Substitutions in a nanobody designed against a Niabella response regulatory domain

The starting design was a 121-residue nanobody (VHH), modelled with its CDRs and part of its framework against a response regulatory domain-containing protein from Niabella.

Target sequence: MKKDVLIIEDDNDTGYLVAYVLKGAHYEVRRGASASDLEFELSAKLPDVILLDIMLPDGNGIDLCRKIKKSKLTSHIPVIIMSAHQSGNLEAARADGFINKTFRIMEVIASVKRVC

Starting nanobody: DVQLQESGGGSVQAGGSLTLSCTASGLIYSDILMGWYRQAPGKERELIATISDTGNAKYKDSVQGRFIITRDNTGDNTKSTVTLQMNRLKPEDTAVYYCNTISFDQSQSTWGQGTRVTVSS

The two are predicted to dock like this:
């Protein structure tokens, strides 16, 4: 069975690139662009891993990661935070990984493999 | 507490249409997503449509193009009416339909009684 990766990223070019790379590595990929999309996708079907941008139009990825990790239904799902800048709050959010999407976006396959 | 009342279910032949209604009261957050689930006999409840407070809708592939969700937040922020127009119904759409608020961190939300839809061939 292919692993299912949920990408929440409001920048369409970045989201497309990450999805393209992961599909080439034989992952199933779902995409959303907002905190509301995260709510929909997690309520519809739980993924094997979440790639989550910090800056979303209707929310903050750090806060959403905390919410994911506190919920009995979703706390088992690895969350990889994507950010244009280094964040000091990753441990407090209990994120499982981090990608600097400005300089290191091509490391996405390795990051997903490390947490799956 | 959010209170949910579903109505509008019934029996219809394949190809027919039904309109379901949901009255939600006691909403604390005006920007919360609302949506419809369905549960066929012997199956898990599945999310089929959502709608934001501003009217942006999203659908599961199995109902896309046949079902239309709408939402009216008239007056008070504590109440919302959510409607599901179901067209070109198929026997596979036979289920009990439930509405609810949509949030992934609800491990046990209060559900209404639902409204039964039966589609015969």
């Amino acid at each position: 069975m292919k692993k299912d990766v949920l990408i929440i990223e409001d920048d369409n070019d970045t989201g497309y690139l990450v999805a393209y790379v992961l599909k080439g590595a034989h992952y199933e990929v779902r995409r959303g662009a907002s905190a509301s999309d995260l709510e929909f996708e997690l309520s519809a079907k739980l993924p094997d891993v979440i790639l989550l941008d910090i800056m979303l139009p209707d929310g903050n990825g750090i806060d959403l990661c905390r919410k994911i990790k506190k919920s009995k239904l979703t706390s088992h799902i690895p969350v990889i935070i994507m950010s244009a800048h280094q964040s000091g709050n990753l441990e407090a959010a209990r994120a499982d990984g981090f990608i600097n999407k400005t300089f290191r976006i091509m490391e996405v396959i390795a990051s997903v493999k490390r947490v799956c | 507490d959010v209170q949910l009342q579903e109505s509008g279910g019934g029996s219809v032949q394949a190809g027919g249409s039904l309109t379901l209604s949901c009255t939600a009261s006691g909403l604390i957050y005006s920007d919360i997503l609302m949506g419809w689930y369905r549960q066929a006999p012997g199956k898990e409840r599945e999310l089929i449509a959502t709608i934001s407070d501003t009217g942006n809708a999203k659908y599961k592939d199995s109902v896309q193009g046949r079902f239309i969700i709408t939402r009216d937040n008239t007056g008070d922020n504590t109440k919302s009416t959510v409607t599901l127009q179901m067209n070109r119904l198929k026997p596979e759409d036979t289920a009990v339909y439930y509405c609810n608020t949509i949030s992934f961190d609800q491990s046990q939300s209060t559900w209404g009684q639902g409204t039964r839809v039966t589609v015969s061939s």

Residues are numbered sequentially along each chain, not by an antibody scheme. Nanobody L33 (CDR1) lay against target S36 and E39, framework L47 covered target F40, S43 and A44, and T50 (CDR2) also met F40. Nanobody K58 (CDR2) rested on F40 and formed salt bridges with target D37 and E41. In CDR3, F104 sat among target L38, E39, L42, K67, I68 and T74, with a backbone hydrogen bond to E39, while D105 leaned on K67.

All structures and outcomes here were computed by prediction, and none was measured in an assay. Every substitution was in the nanobody, and each mutant was compared with the parent, the best design up to that point.

Due to S52->N (CDR2) and Q108->R (CDR3), the interaction was predicted to be undermined. Neither original residue had steady contact with the target, and the mutant could not be placed reliably, so the contacts offered no explanation.

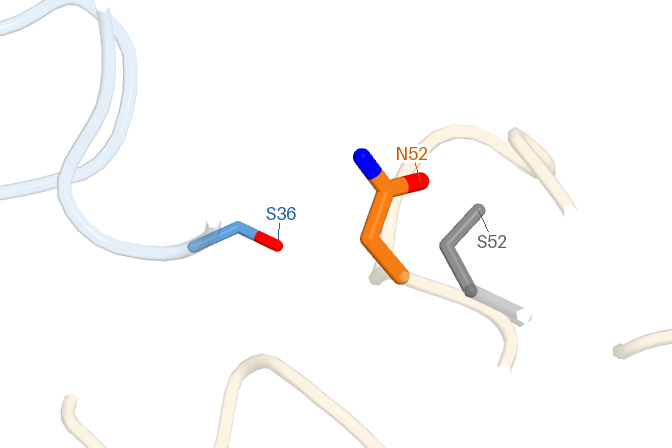
S52->N near target S36, with the old side chain in gray, the new one in orange and target residues in blue. These views use one predicted model apiece and draw its polar contacts as dashes; the text counts only contacts that most of the models share.

For I102->W with F104->W, both in CDR3, the predicted call was better. I102 had only grazed target E39 and S43, whereas W102 lay against L73. W104 kept the contacts with target E39, L42, K67 and I68, gave up L38 and T74, and hydrogen-bonded to E39 and, through the backbone, to S71. Tryptophan offers a broad nonpolar face and a hydrogen-bond donor, which plausibly suited this mixed surface.

The pose also shifted. Nanobody Y37 gained a hydrogen bond to the target S43 backbone, and K58 gained one to S36 while losing its salt bridge to E41. L33 left S36, and D105 left K67. Neither substitution could be credited alone, and both were carried into the new parent.

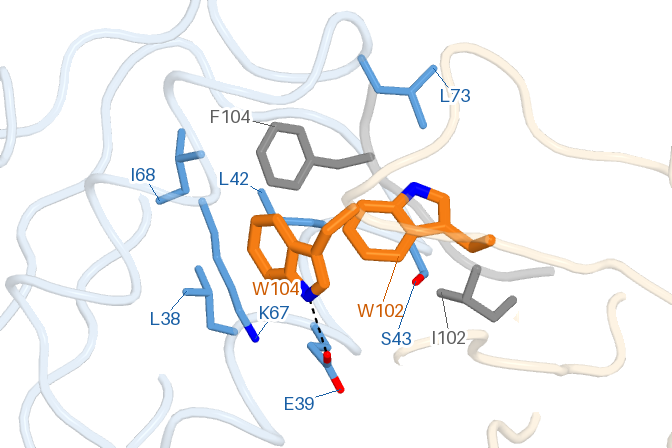
I102->W and F104->W among target E39, L42, K67, I68 and L73, with the old binder laid onto the new pose.

Following L33->F, the target was expected to be bound far less well than by the parent. Leucine had rested on target E39, and the mutant had no dependable placement. The larger ring may have disturbed the local fit, although no contact demonstrated this.

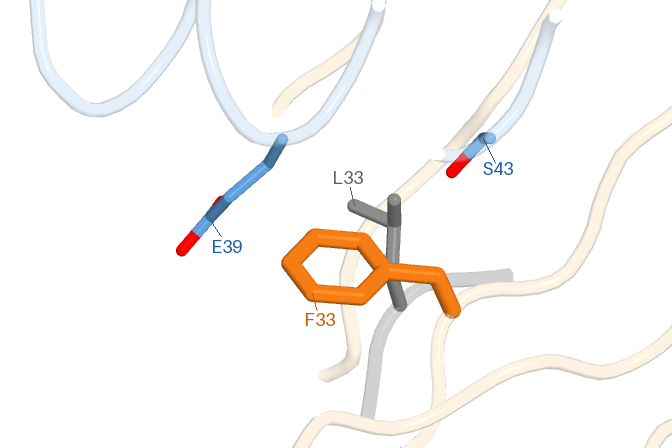
L33->F beside target E39 and S43.

With Y59->I (CDR2) and Q108->E, predicted binding went down. Y59 had brushed target F40, and Q108 had brushed L73, but neither replacement kept a steady contact. Neighbouring K58 also lost its hydrogen bond to target S36, a possible contributor to the decline.

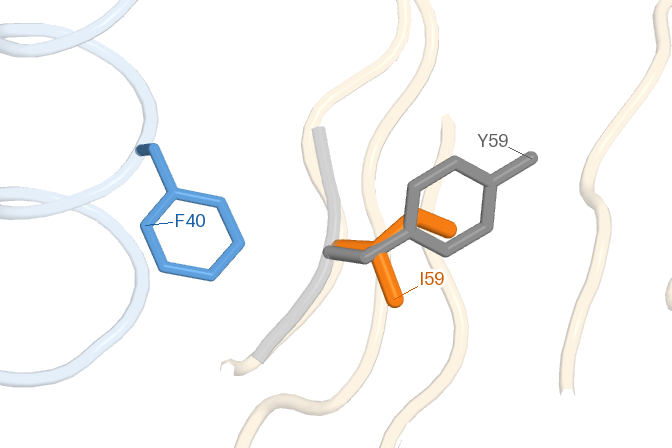
Y59->I near target F40.

Due to L33->S and Y59->P, the modelled interaction was severely undermined, leaving no trustworthy pose. Serine offers little of the surface that leucine had laid against target E39, and proline could have distorted the backbone beside K58. Their effects could not be separated.

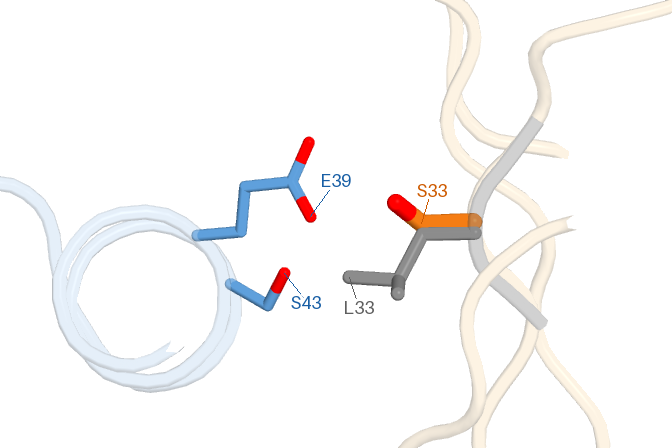
L33->S near target E39 and S43, with the mutant laid onto the parent's pose.

For D31->R (CDR1), the predicted call was much worse. D31 had been in faint contact with target K67, and the mutant's position was uncertain. A long, positive side chain may have been a poor replacement for a short, negative one beside that lysine.

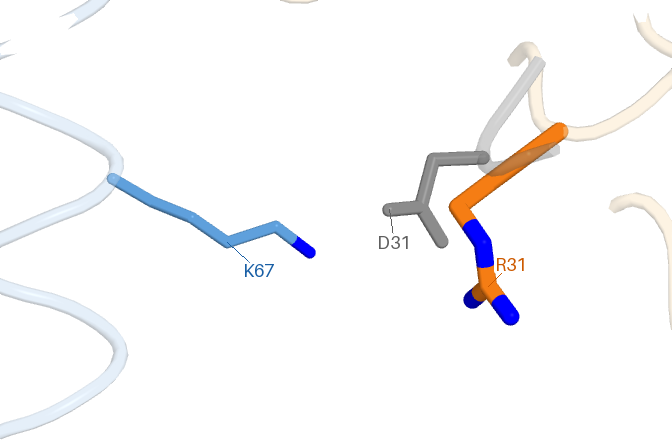
D31->R near target K67.

Following W102->S, the target was expected to be bound about as well as by the parent, which was retained. Contact with target L73 gave way to a backbone hydrogen bond to S43, and nanobody D105 gained a salt bridge to K67. Lost were the hydrogen bonds from Y37 to target S43 and from W104 to S71, along with the contact between nanobody S107 and target K72. These changes apparently balanced, suggesting that a large ring was not essential at position 102.

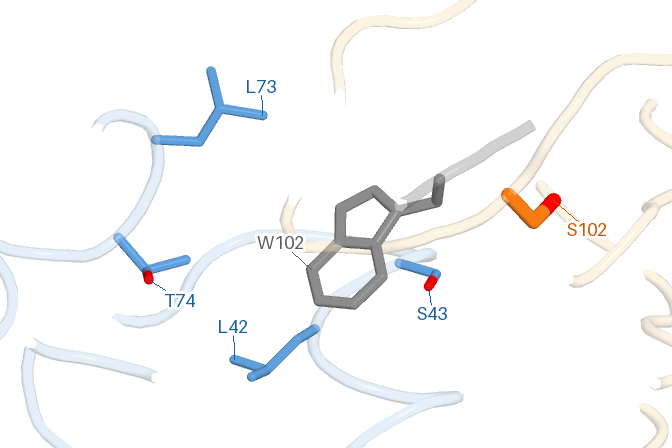
W102->S among target L42, S43, L73 and T74.

With K58->Y, predicted binding fell steeply, and no reliable pose emerged. The lysine had lain along target S36, D37 and F40, hydrogen-bonding to S36 and forming a salt bridge with D37. Tyrosine cannot supply that charge, which probably mattered on this acidic helix.

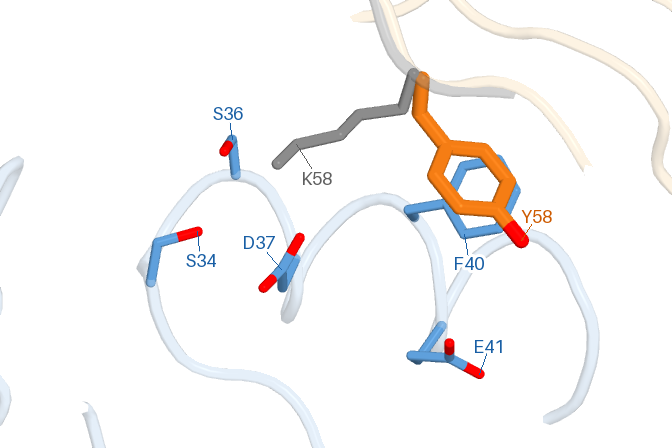
K58->Y near target S36, D37, F40 and E41, with the mutant laid onto the parent's pose.

Due to Q108->T, the predicted interaction changed little, and the parent was kept. Both polar side chains only skimmed target L73. Elsewhere, W102 gained contact with target T74, while nanobody D31 came close to the like charge of target E39, perhaps offsetting that gain.

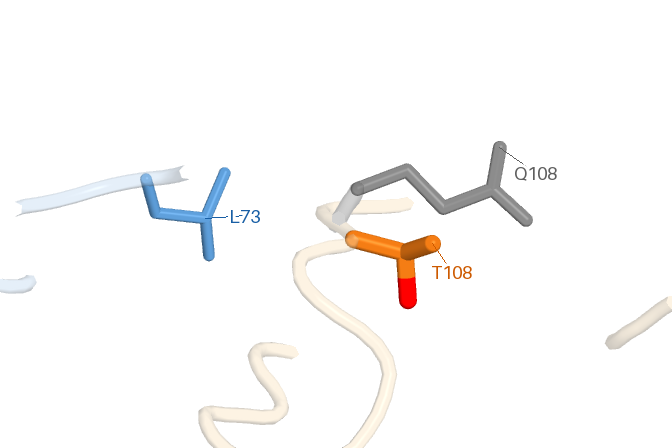
Q108->T near target L73.

For S107->L (CDR3), the predicted call was far worse. Serine had sat against target K72, and the mutant could not be positioned with confidence. A bulkier, wholly nonpolar side chain may have been ill suited to the neighbourhood of this charged loop residue.

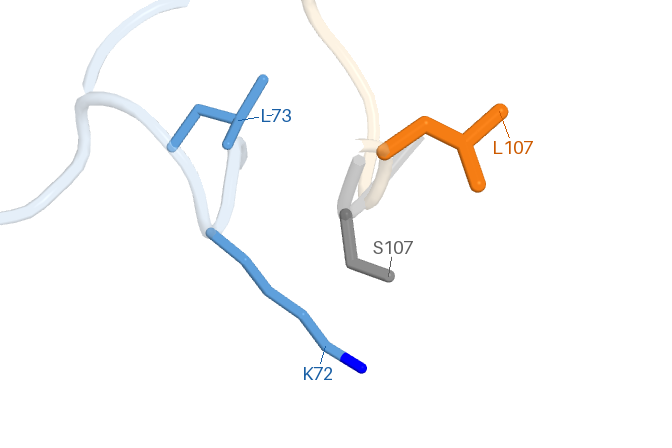
S107->L beside target K72 and L73.

Following W104->P and Q106->I (CDR3), the target was expected to be bound much more weakly than by the parent, with no convincing pose. Q106 had only grazed target S71 and L73, but W104 had spanned E39, L42, K67 and I68. Losing that ring and its hydrogen bonding seemed the likelier cause, though it was not isolated.

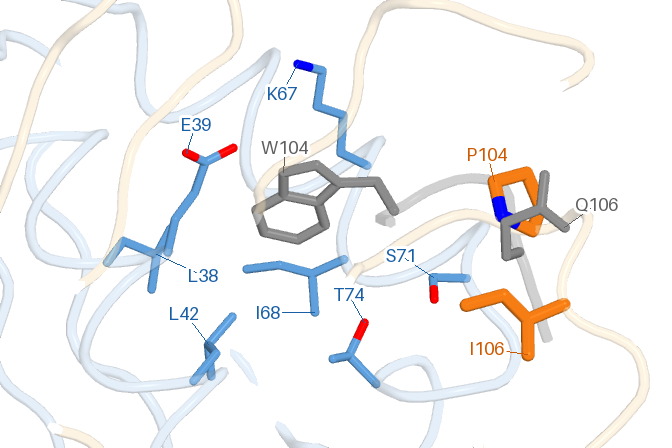
W104->P and Q106->I near target E39, L42, K67, I68 and S71, with the mutant laid onto the parent's pose.

With Y59->L, predicted binding declined. The tyrosine's light touch on target F40 disappeared, as it had with isoleucine. So small a change hardly explained the outcome, and the ring may instead have helped support the nanobody's own structure around K58.

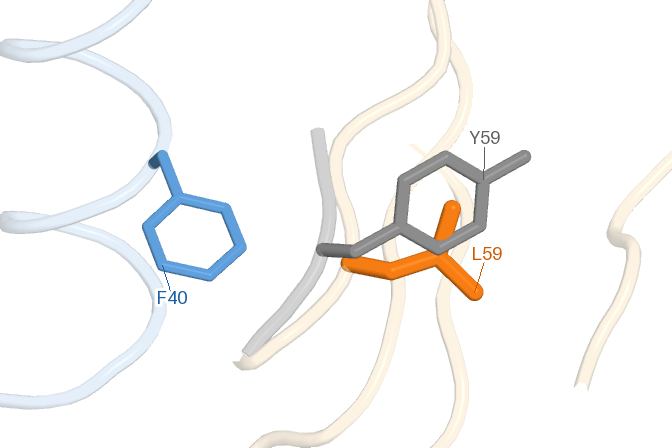
Y59->L near target F40.

Due to D31->Y, the interaction was predicted to be heavily undermined. The aspartate had been at the fringe of target K67, and the mutant's placement was unresolved. Since neutral tyrosine fared as poorly as arginine, added bulk or loss of the negative charge fitted better than repulsion alone.

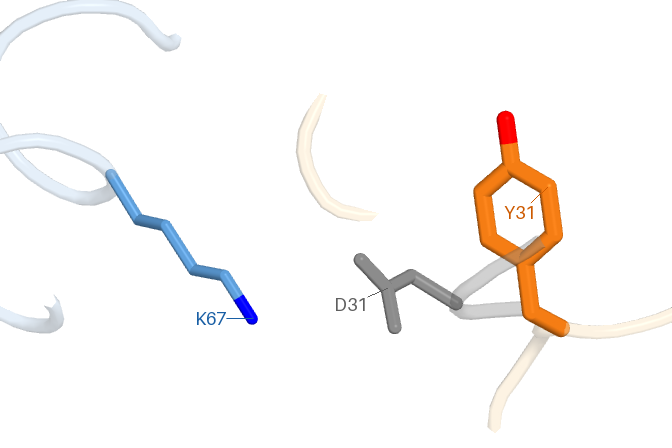
D31->Y near target K67.

For S103->R (CDR3) with W104->R, the predicted call was worse, and the pose was unreliable. S103 had lightly touched target L73, while W104 had bridged E39, L42, K67 and I68. Arginine could in principle pair with E39, but probably matched the nonpolar residues and positive K67 poorly. Either substitution could have contributed.

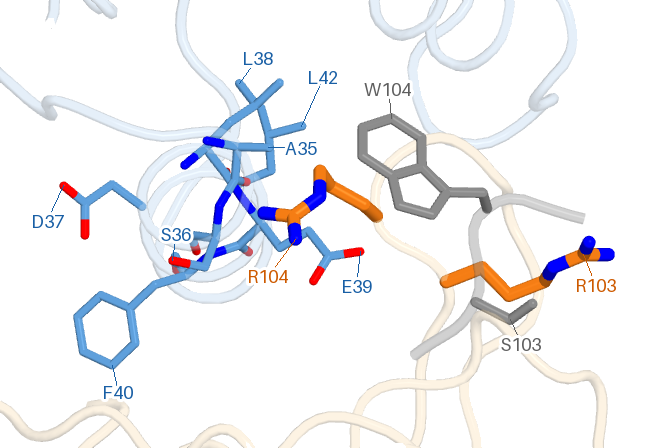
S103->R and W104->R near target D37, L38, E39, F40 and L42, with the mutant laid onto the parent's pose.

Following N56->D (CDR2) and S109->L (CDR3), the target was expected to be bound better than by the parent. N56 had brushed target S36, S109 had made no steady contact, and neither replacement engaged the target consistently. Nanobody Q108 gained a hydrogen bond to the target S43 backbone, and S107 left K72. The benefit may therefore have been indirect, and could not be assigned to either substitution. Both were carried forward.

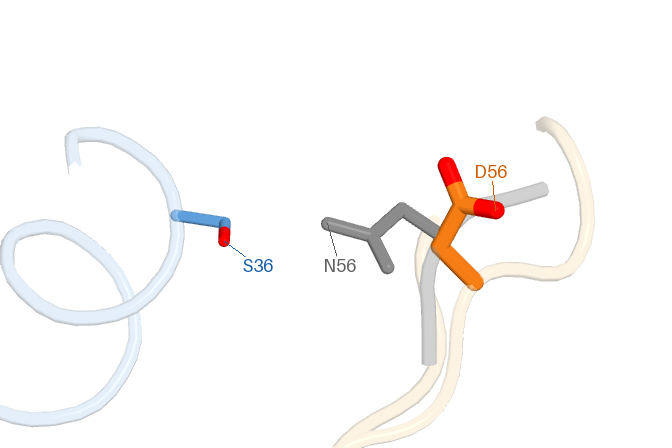
N56->D near target S36.

With L33->F and S107->D, predicted binding dropped. F33 lay against target E39 as leucine had, and D107 traded contact with L73 for a salt bridge to K72, but Q108 lost its hydrogen bond to S43. The new charge pair was thus not enough to improve this mutant. Phenylalanine could evidently be accommodated here, so a simple clash was an incomplete explanation of its earlier result.

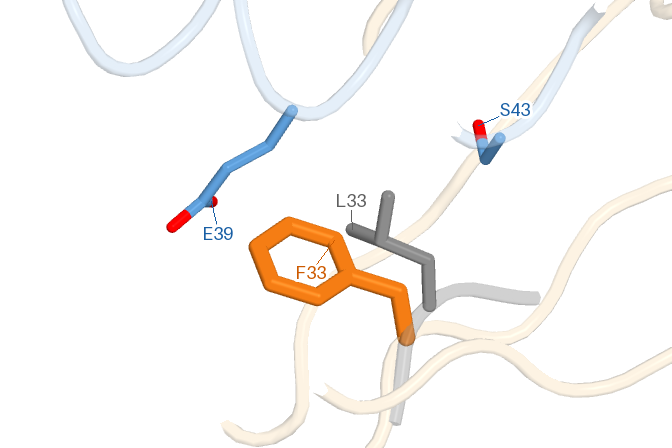
L33->F beside target E39 and S43.

Due to S103->G, the interaction was predicted to be reinforced, and this mutant became the parent. Glycine, like serine, only skimmed target L73, but nanobody Q106 now settled against that leucine. Q108 lost its hydrogen bond to target S43, and K58 lay less closely against D37 while keeping the salt bridge. Glycine's backbone freedom may have let CDR3 seat its flanking tryptophans more comfortably.

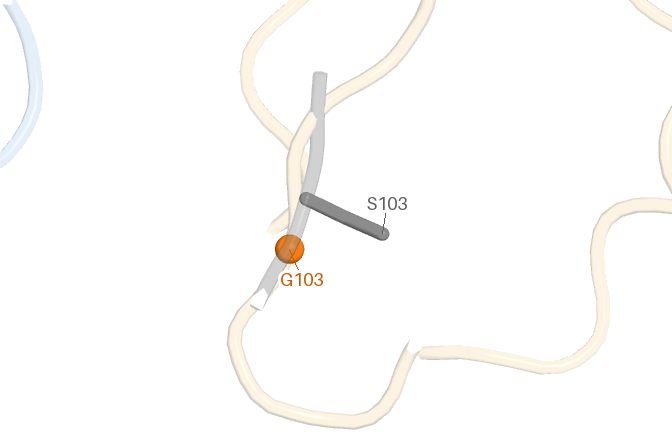
S103->G, with no target residue close enough to be drawn.

For L33->R with W102->I, the predicted call was far worse, without a credible pose. L33 had rested on target E39, and W102 had covered L42, S43 and L73. Position 102 had tolerated serine in an earlier parent, so suspicion fell more on R33, despite its potential to pair with E39, but neither substitution was tested alone.

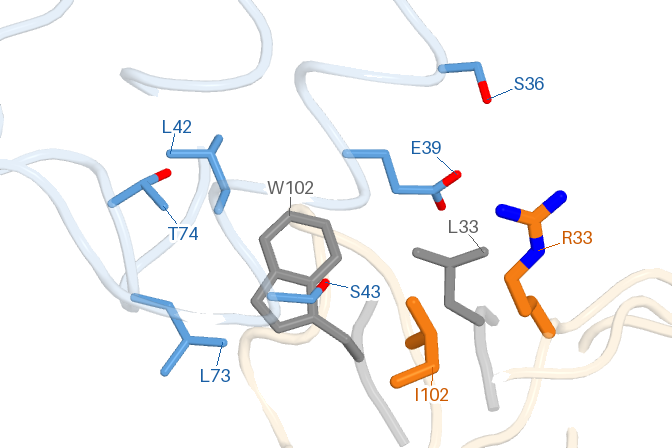
L33->R and W102->I among target S36, E39, L42, S43, L73 and T74.

The best design overall carried N56->D, I102->W, S103->G, F104->W and S109->L. It was predicted to bind far better than the starting design, with a confidently modelled interface in which L109 also lay against target L73.

Final nanobody: DVQLQESGGGSVQAGGSLTLSCTASGLIYSDILMGWYRQAPGKERELIATISDTGDAKYKDSVQGRFIITRDNTGDNTKSTVTLQMNRLKPEDTAVYYCNTWGWDQSQLTWGQGTRVTVSS

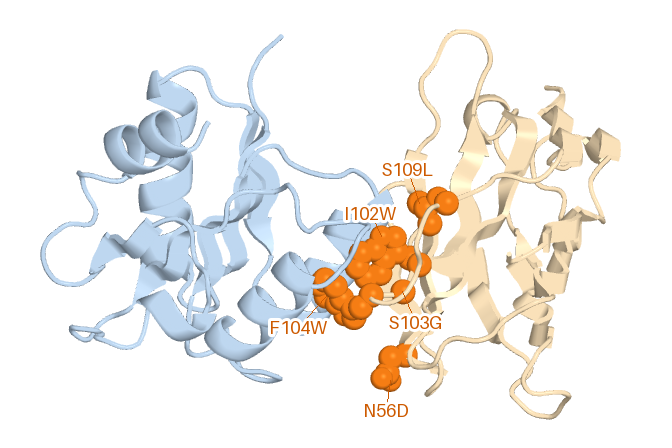
The whole final complex, with the target in pale blue, the nanobody in pale orange and side chains that differ from the start as orange spheres.

Overall, the predictions favored a large aromatic side chain able to donate a hydrogen bond at nanobody position 104, set among target E39, L42, K67 and I68, with flexible glycine at 103. They favored lysine at 58 for target S36 and D37, and leucine at 33 against E39. Nanobody L47 and T50 covered target F40 and Y37 hydrogen-bonded to the S43 backbone, although these positions were never varied. W102, Q106 and L109 gathered around target L73, with some latitude at 102 and at nearby 108.

The predictions disfavored replacing K58 with tyrosine, Y59 with leucine, or D31 with arginine or tyrosine, as well as placing leucine at 107. Every mutant that replaced L33 or W104 also fared worse, though mostly alongside a second substitution. The favored binder thus offered aromatic and nonpolar surface to target L42, I68 and L73 and a positive charge to D37, while keeping side chains small at positions 31, 103 and 107.